# A minibinder's interface with a GAF domain-containing protein

The starting design is a 93-residue minibinder that lays its β-strands against a GAF domain-containing protein from a Crocinitomicaceae bacterium. All structures and binding outcomes described here are computed predictions, not measurements.

Target sequence: MKRETINYNDLYAETKGLLDQTVPLYTNLGNFAALLKHKSNWFWVGFYEVVGQQLILNAFQGPPACVKIPYGKGVCGKSWELETSIIVNNVNEFEGHIACNEASKSEIVIPIFDSKKNIAFILDIDHHTFNAFSKRDEIGIKKSISLIESLL

Starting binder: NLGLRKVYLVLREEPPNSAYQSEVKEFRTLDEALAAIEDPGLRGVAESLVRQAVALGEPSELERLYGRYRVKVKVRPDEATAVIIITRLPPSQ

The predicted pose of the binder on its target:
């Protein structure tokens, strides 16, 4: 296991200093993905945007990924449908997993809500080892996600 | 029944109280999902919203406030699926 202890207070403070409400949202999302990947060295960090009945690949760091994910499909689509975060310790055990990259072994997804409490994005993080994500990671990342949600 | 073959029950708390509390349970029937809602009032609201959403005959979302809770129902008749989301809201200020 690589890097089990991110300092989520540092992530929050750095995110707050990095976000800029005067630039396009995708610039901020790209910068956040870069920051989180740098601090974690997780395999893939990216956002999917809700567009109609599909999630469309937005800003990300890591290898190429799926461009479109239907509502309710895969971990991201299920997180969208259920409106809750999902931690997958072993993607091979997730019914209906969409393997956008065969190296992915574990995954965490976190929905991102706009001011009307609708999901605007899904944050998706994948890693190439099993059990890479924990409840501590979910809680810690959600603190910084609240700063992103304040821009929506 | 209502033609549903998969029902999810999502229990969560809305920020700022807690960003980390979400529990998801999957059921094969609406009756089983409703039985898992311990508060009879919440159960009644959830049932009413599901029946109403199913009656629309197309993918739909409905929601209602009940005390400190928001009850949201998402129905996709074409997939015979419903999602019941019960969110505990922070105390009024």
């Amino acid at each position: 296991m690589k890097r089990e202890t991110i300092n989520y207070n540092d992530l929050y403070a750095e995110t707050k200093g990095l976000l800029d409400q005067t630039v396009p949202l995708y610039t901020n999302l790209g910068n956040f993905a870069a920051l989180l990947k740098h601090k974690s060295n997780w395999f893939w960090v990216g956002f999917y945007e809700v567009v109609g009945q599909q999630l469309i690949l937005n800003a990300f760091q890591g290898p190429p990924a799926c461009v479109k994910i239907p509502y309710g499909k895969g971990v991201c689509g299920k997180s969208w449908e259920l409106e809750t975060s999902i931690i997958v310790n072993n993607v091979n055990e997730f019914e209906g997993h969409i393997a956008c990259n065969e190296a992915s072994k574990s995954e965490i997804v976190i929905p991102i809500f706009d001011s009307k409490k609708n999901i605007a994005f899904i944050l998706d993080i994948d890693h190439h080892t099993f059990n890479a994500f924990s409840k501590r990671d979910e809680i810690g990342i959600k603190k910084s996600i609240s700063l992103i949600e304040s821009l929506l | 029944n209502l033609g549903l073959r998969k029902v999810y029950l999502v229990l969560r708390e809305e920020p700022p109280n807690s960003a980390y509390q979400s529990e998801v349970k999957e059921f094969r029937t609406l009756d089983e999902a409703l039985a898992a809602i311990e508060d009879p009032g919440l159960r009644g609201v959830a049932e009413s919203l599901v029946r109403q959403a199913v009656a629309l005959g197309e993918p739909s979302e409905l929601e209602r406030l009940y005390g400190r809770y928001r009850v949201k129902v998402k129905v996709r008749p074409d997939e015979a699926t419903a999602v019941i989301i019960i969110t505990r809201l922070p105390p009024s200020q």

The binder's sheet covers target residues W80 to T84, where a helix runs into a loop. Binder R12, K72 and K74 form salt bridges with target E83, while the second strand reaches toward target K142 on another helix.

Each candidate makes substitutions in the parent sequence, the best binder so far, and is compared with it.

## The second strand and surrounding contacts

Q: Binder S22 hydrogen-bonds to target T84. What does S to W at position 22 do?

A: Predicted affinity is about the same, so the parent sequence stays. The tryptophan rests against T84, perhaps trading the hydrogen bond for packing of similar value.

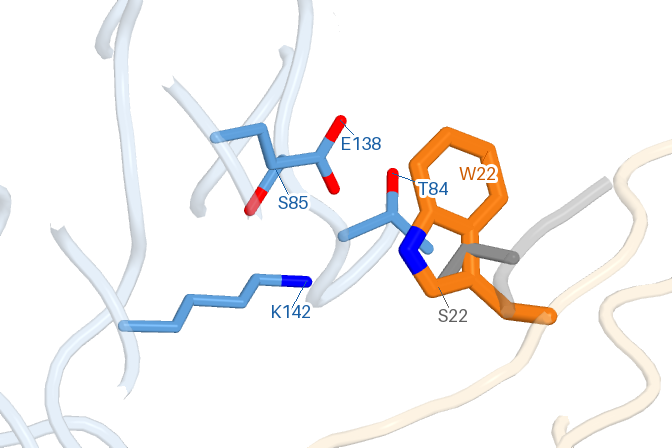
S to W at position 22, with the old side chain gray, the new one orange, and target T84, S85, E138 and K142 blue. In every panel, a dashed line is a polar contact in that particular model; the text counts only contacts that most of the models share.

Q: What about S to H at position 22, again beside target T84, with R to H at position 76, where arginine contacts target Q53 and Y71?

A: The pair is expected to make little difference. Binder H22 leans on T84, and H76 preserves both the hydrogen bond to Q53 and the contact with Y71, which may explain the tolerance.

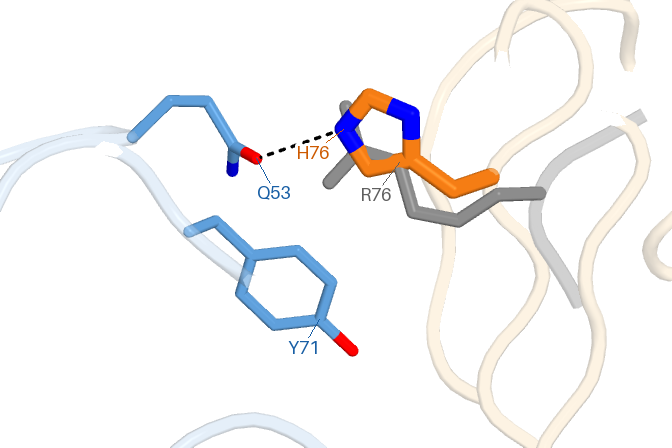
R to H at position 76, beside target Q53 and Y71.

Q: Binder V10 grazes target L82, and binder E14 just reaches target K117. How does V to L at position 10 fare with E to L at position 14?

A: This candidate is predicted to bind far worse. The pose shifts, with L10 only brushing target L82 and E83, and L14 making no lasting contact. Extra bulk or the loss of an acid near a lysine could be responsible.

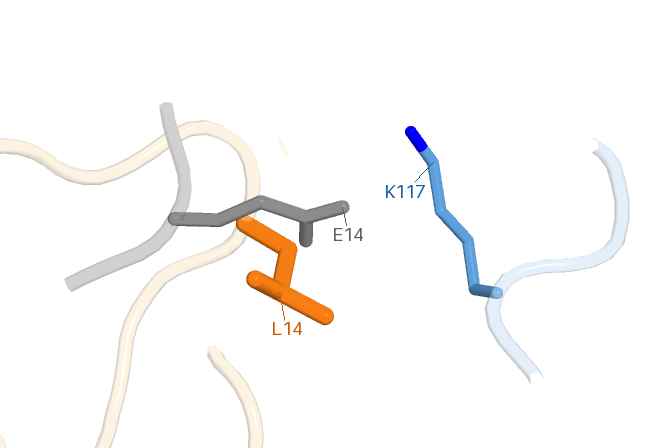
E to L at position 14, near target K117.

Q: Binder A19 sits against target K142. What follows from A to Q at position 19?

A: Predicted affinity is higher, and this candidate becomes the parent sequence. The glutamine lies along target K142, I145 and E149, hydrogen-bonding to E149 and the backbone of target P111. Its length and polar tip seem to suit this partly charged surface.

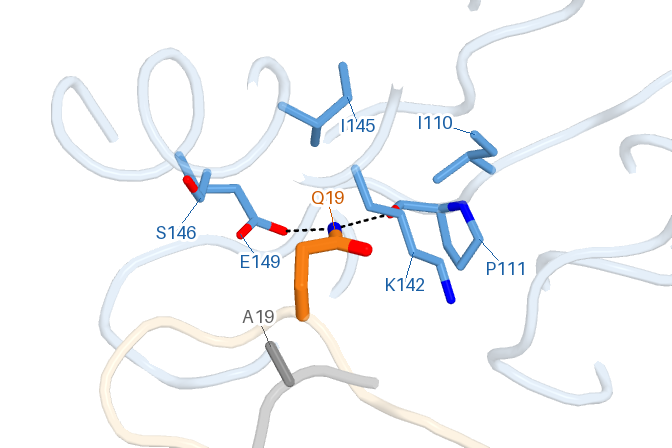
A to Q at position 19 among target P111, K142, I145 and E149, with the old binder laid onto the new pose.

Q: Binder S18 skims target F113, K117 and E149, while binder E61 lies near the like-charged target E83. What comes of S to G at position 18 with E to Q at position 61?

A: The pair is expected to help, and both carry forward. G18 lightly meets target S146 and E149, and Q61 has no stable contact. Binder R76 gains a salt bridge to target E81 while nearing target K73 and K78, and binder R12 and S22 lose hydrogen bonds. A more flexible backbone and less repulsion from E83 may both contribute.

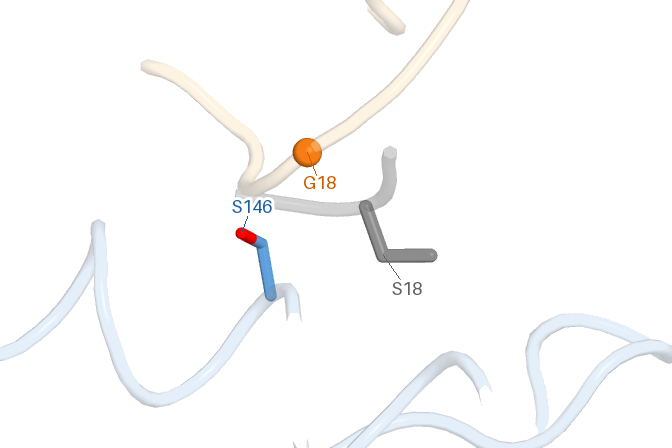
S to G at position 18 near target S146, with the old binder laid onto the new pose.

## The sheet around target E83 and its flanks

Q: Binder I86 has no regular contact with the target. What does I to V at position 86 change?

A: Predicted affinity holds level, and the substitution is not kept. Valine also stays clear of the target, so the missing methyl group probably matters little.

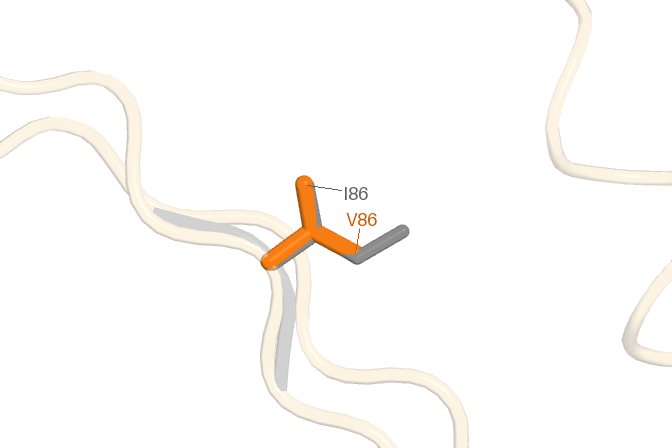
I to V at position 86, with no target residue close enough to draw.

Q: Binder K74 lies against target Y71 and E81, hydrogen-bonds to Y71 and the backbone of target W80 and E81, and pairs with target E83. What about K to H at position 74?

A: Predicted affinity is much lower. Histidine hydrogen-bonds to Y71 and E83, but the backbone bonds and salt bridge disappear. It likely lacks the reach and dependable positive charge of lysine.

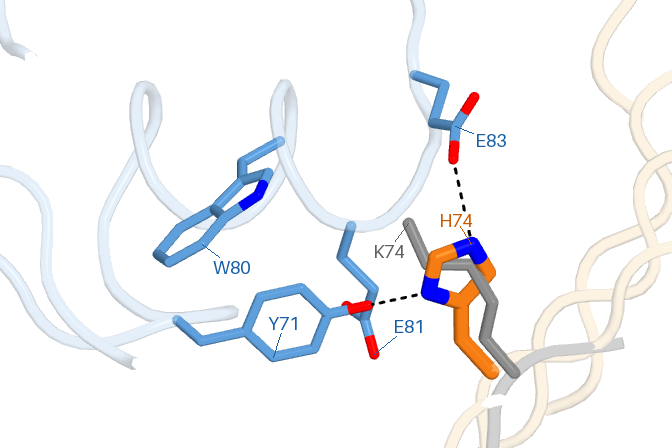
K to H at position 74, among target Y71, W80, E81 and E83.

Q: Binder V10 and S22 make glancing contact with target L82 and T84, respectively. What happens with V to A at position 10 and S to G at position 22?

A: Together they are expected to hurt. Neither new residue stays in touch with the target, although binder E14 gains a salt bridge to target K117. Alanine and glycine are poor strand formers, so the sheet may also be less stable.

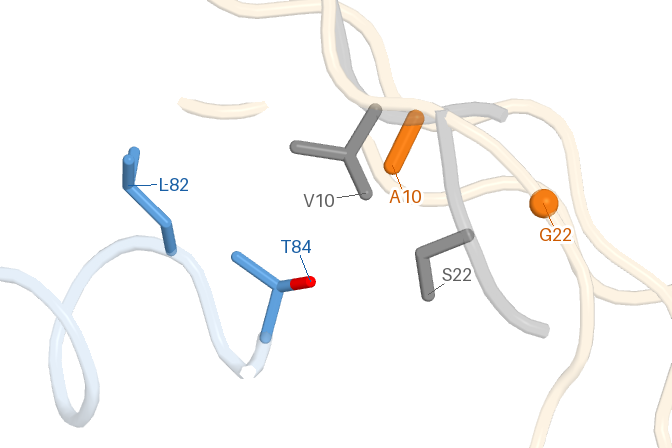
V to A at position 10 and S to G at position 22, near target L82 and T84.

Q: Binder R12 forms a salt bridge with target E83. How does R to A at position 12 fare?

A: The candidate is predicted to bind worse. Alanine has no lasting contact, and binder Q19 loses its hydrogen bond to target E149. New hydrogen bonds from binder Y20 and S22 apparently do not make up for the lost charge pair.

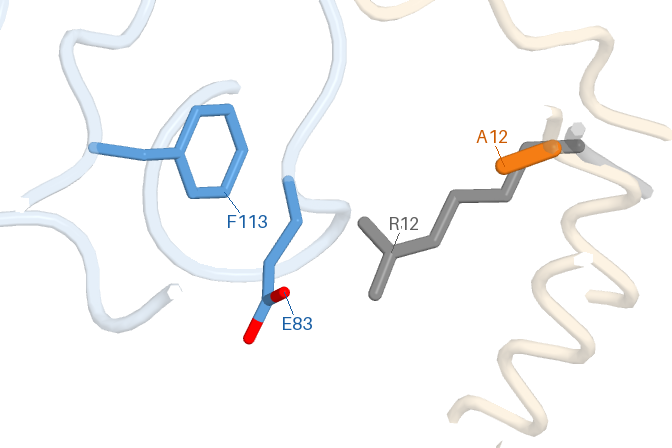
R to A at position 12, near target E83 and F113.

Q: What about K to F at position 74, where lysine links target Y71, W80, E81 and E83?

A: Predicted affinity falls sharply. Phenylalanine keeps only the packing against Y71. Backbone carbonyls at the end of a helix welcome a positive hydrogen-bond donor, which probably explains why a nonpolar ring is a poor substitute.

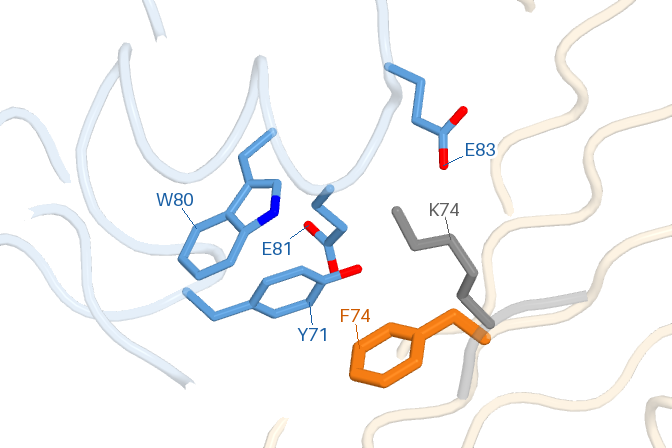
K to F at position 74, among target Y71, W80, E81 and E83.

Q: Binder K6 brushes target E95, and binder Q19 rests on target K142 while hydrogen-bonding to target E149. What do K to P at position 6 and Q to L at position 19 do?

A: Predicted affinity is lower. In a shifted pose, P6 loses touch with the target, and L19 meets target K142 and K143 without the hydrogen bond. Proline may disturb the strand, or the missing amide may matter; this candidate cannot separate the two.

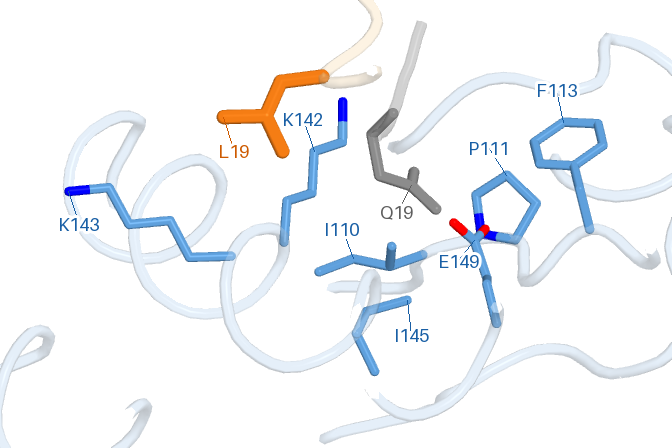
Q to L at position 19, near target K142, K143, I145 and E149.

Q: Binder G18 skims target S146 and E149. What follows from G to S at position 18, restoring the starting residue?

A: The reversal is expected to hurt. Serine grazes target K142 and E149, the pose moves, and binder Q19 loses its hold on both. Since binder Q61 remains, this isolates a benefit from glycine, which may let its neighbor settle against the helix.

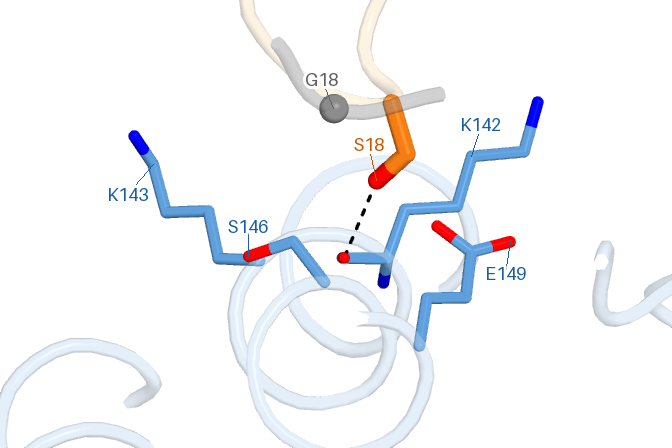
G to S at position 18, near target K142, K143, S146 and E149.

Q: Binder S22 lightly meets target T84, while binder K74 spans target Y71, W80, E81 and E83. What about S to T at position 22 with K to W at position 74?

A: This candidate is predicted to bind much worse. T22 rests against T84, and W74 keeps the Y71 interactions but loses the backbone bonds and salt bridge. Given the other substitutions at position 74, losing lysine is the likelier cause, though it is not isolated here.

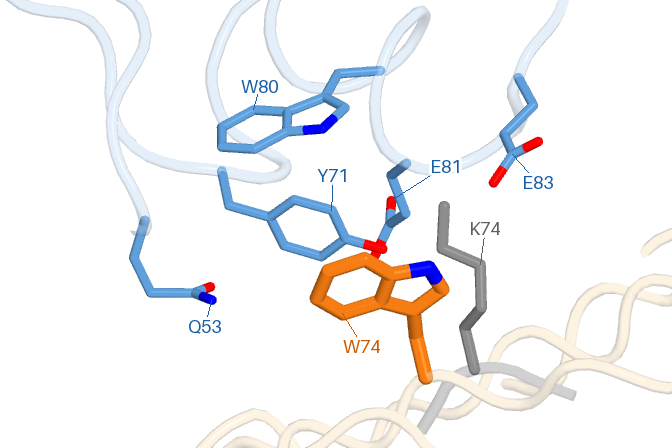
K to W at position 74, among target Q53, Y71, W80, E81 and E83.

Q: Binder I85 presses against target E83. What does I to N at position 85 do?

A: It is expected to hurt greatly. Asparagine hydrogen-bonds to the backbone of target L82 but gives up the packing. Even beside a charged residue, a nonpolar side chain seems useful, perhaps supporting E83 among its salt bridges.

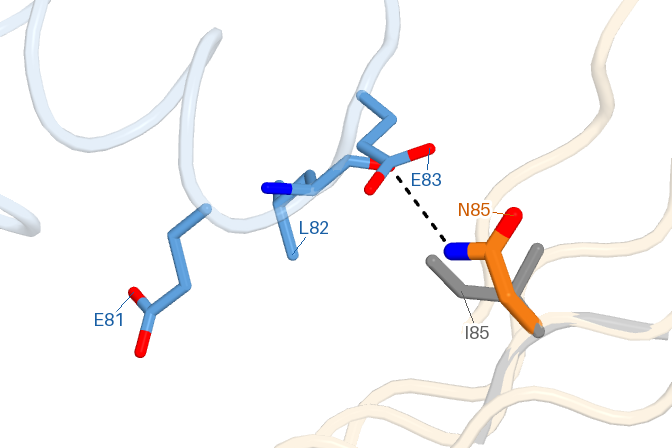
I to N at position 85, beside target E81, L82 and E83.

## The rim and the helix bearing target K142

Q: Neither binder P15 nor binder Q52 consistently touches the target. What comes of P to L at position 15 with Q to R at position 52?

A: The candidate is predicted to bind better and becomes the parent sequence. Neither new residue engages the target, so their own contacts do not explain the gain. Elsewhere, binder E14 and the G18 backbone engage target K117, and binder Q19 moves its hydrogen bond from target E149 to the backbone of target K142. Removing proline may let this segment adjust, but neither substitution is tested alone.

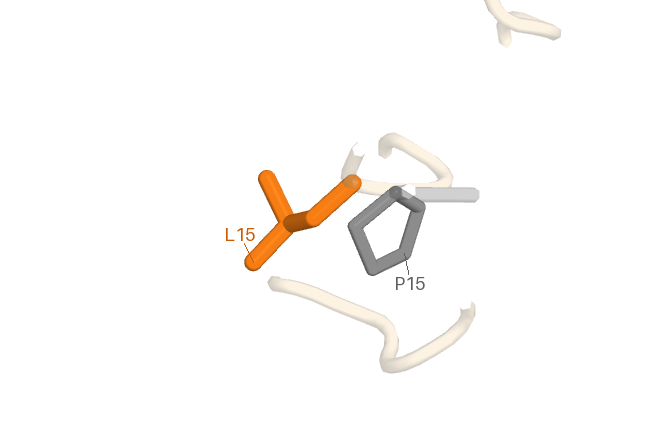
P to L at position 15, with no target residue close enough to draw.

Q: Binder Q19 now bonds to the backbone of target K142, and binder K72 pairs with target E83. How does Q to Y at position 19 fare with K to H at position 72?

A: Predicted affinity is far lower. Y19 contacts and hydrogen-bonds to target S146 instead, H72 scarcely reaches E83, and binder E14 loses its salt bridge to target K117. Either the bulky ring or the lost charge could account for the drop.

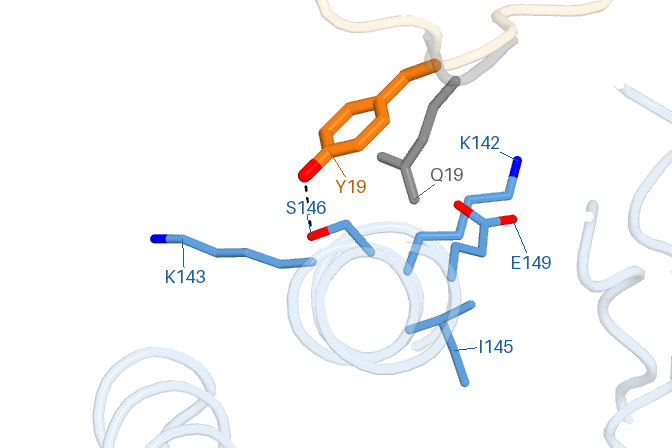
Q to Y at position 19, near target K142, I145, S146 and E149.

Q: Binder Y8 leans on target L82, and binder E79 forms a salt bridge with target K73. What about Y to W at position 8 with E to M at position 79?

A: Predicted binding is essentially unchanged, and neither is kept. W8 covers target K78 as well as L82, while M79 only grazes K73. Added packing may offset the lost salt bridge.

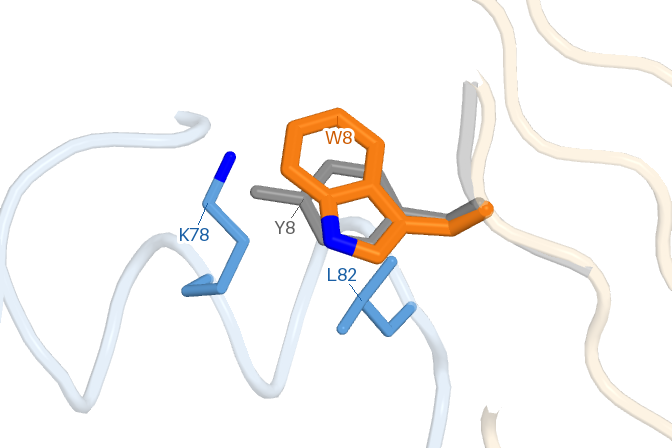
Y to W at position 8, beside target K78 and L82.

Q: What does Q to N at position 19 do, where glutamine hydrogen-bonds to the backbone of target K142?

A: The candidate is predicted to bind far worse. Asparagine makes only faint contact with target K142, S146 and E149. It carries the same amide on a chain one carbon shorter, suggesting that reach matters.

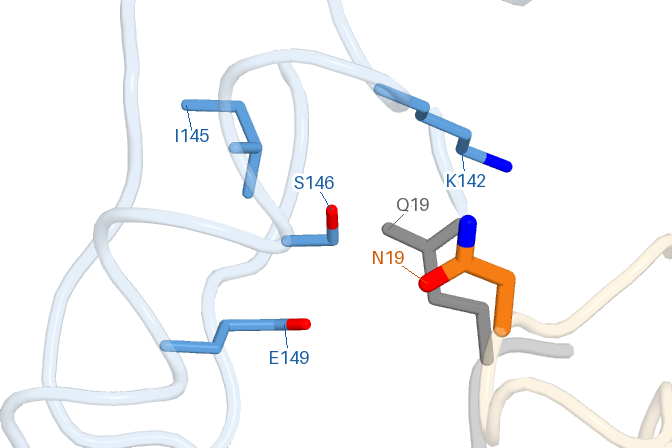
Q to N at position 19, near target K142, I145, S146 and E149.

## The whole interface

The best design overall is: NLGLRKVYLVLREELPNGQYQSEVKEFRTLDEALAAIEDPGLRGVAESLVRRAVALGEPSQLERLYGRYRVKVKVRPDEATAVIIITRLPPSQ

It carries P to L at position 15, S to G at position 18, A to Q at position 19, Q to R at position 52 and E to Q at position 61. Its predicted affinity is far higher than the starting design's, and its interface is modelled with confidence.

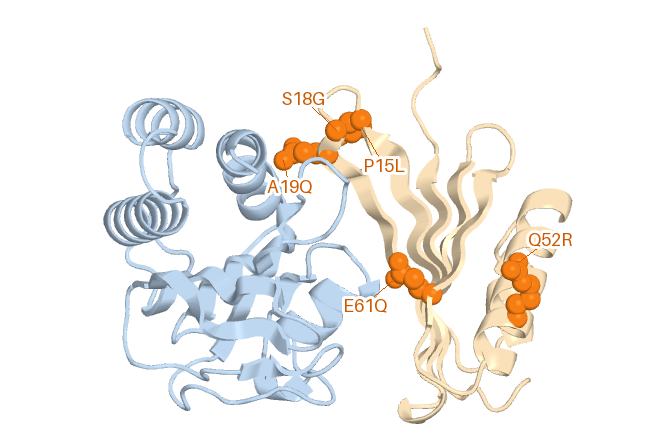
The final complex, with the target pale blue, the binder pale orange and side chains that differ from the start as orange spheres.

The predictions favor positive charge around target E83, above all from binder K74, which also reaches target Y71 and the backbone at the helix end. Binder R12 and probably K72 support it, alongside nonpolar packing from I85. Beside target K142, they favor glutamine at binder position 19, with glycine before it.

Binder position 22 tolerates larger rings, and position 8 appears to accept either tyrosine or tryptophan. The predictions argue against rings at position 74, alanine at 12, a small polar residue at 85 and a shorter amide at 19. Leucine or tyrosine at 19 and size changes at 10 also look unfavorable, though each appears only alongside another substitution.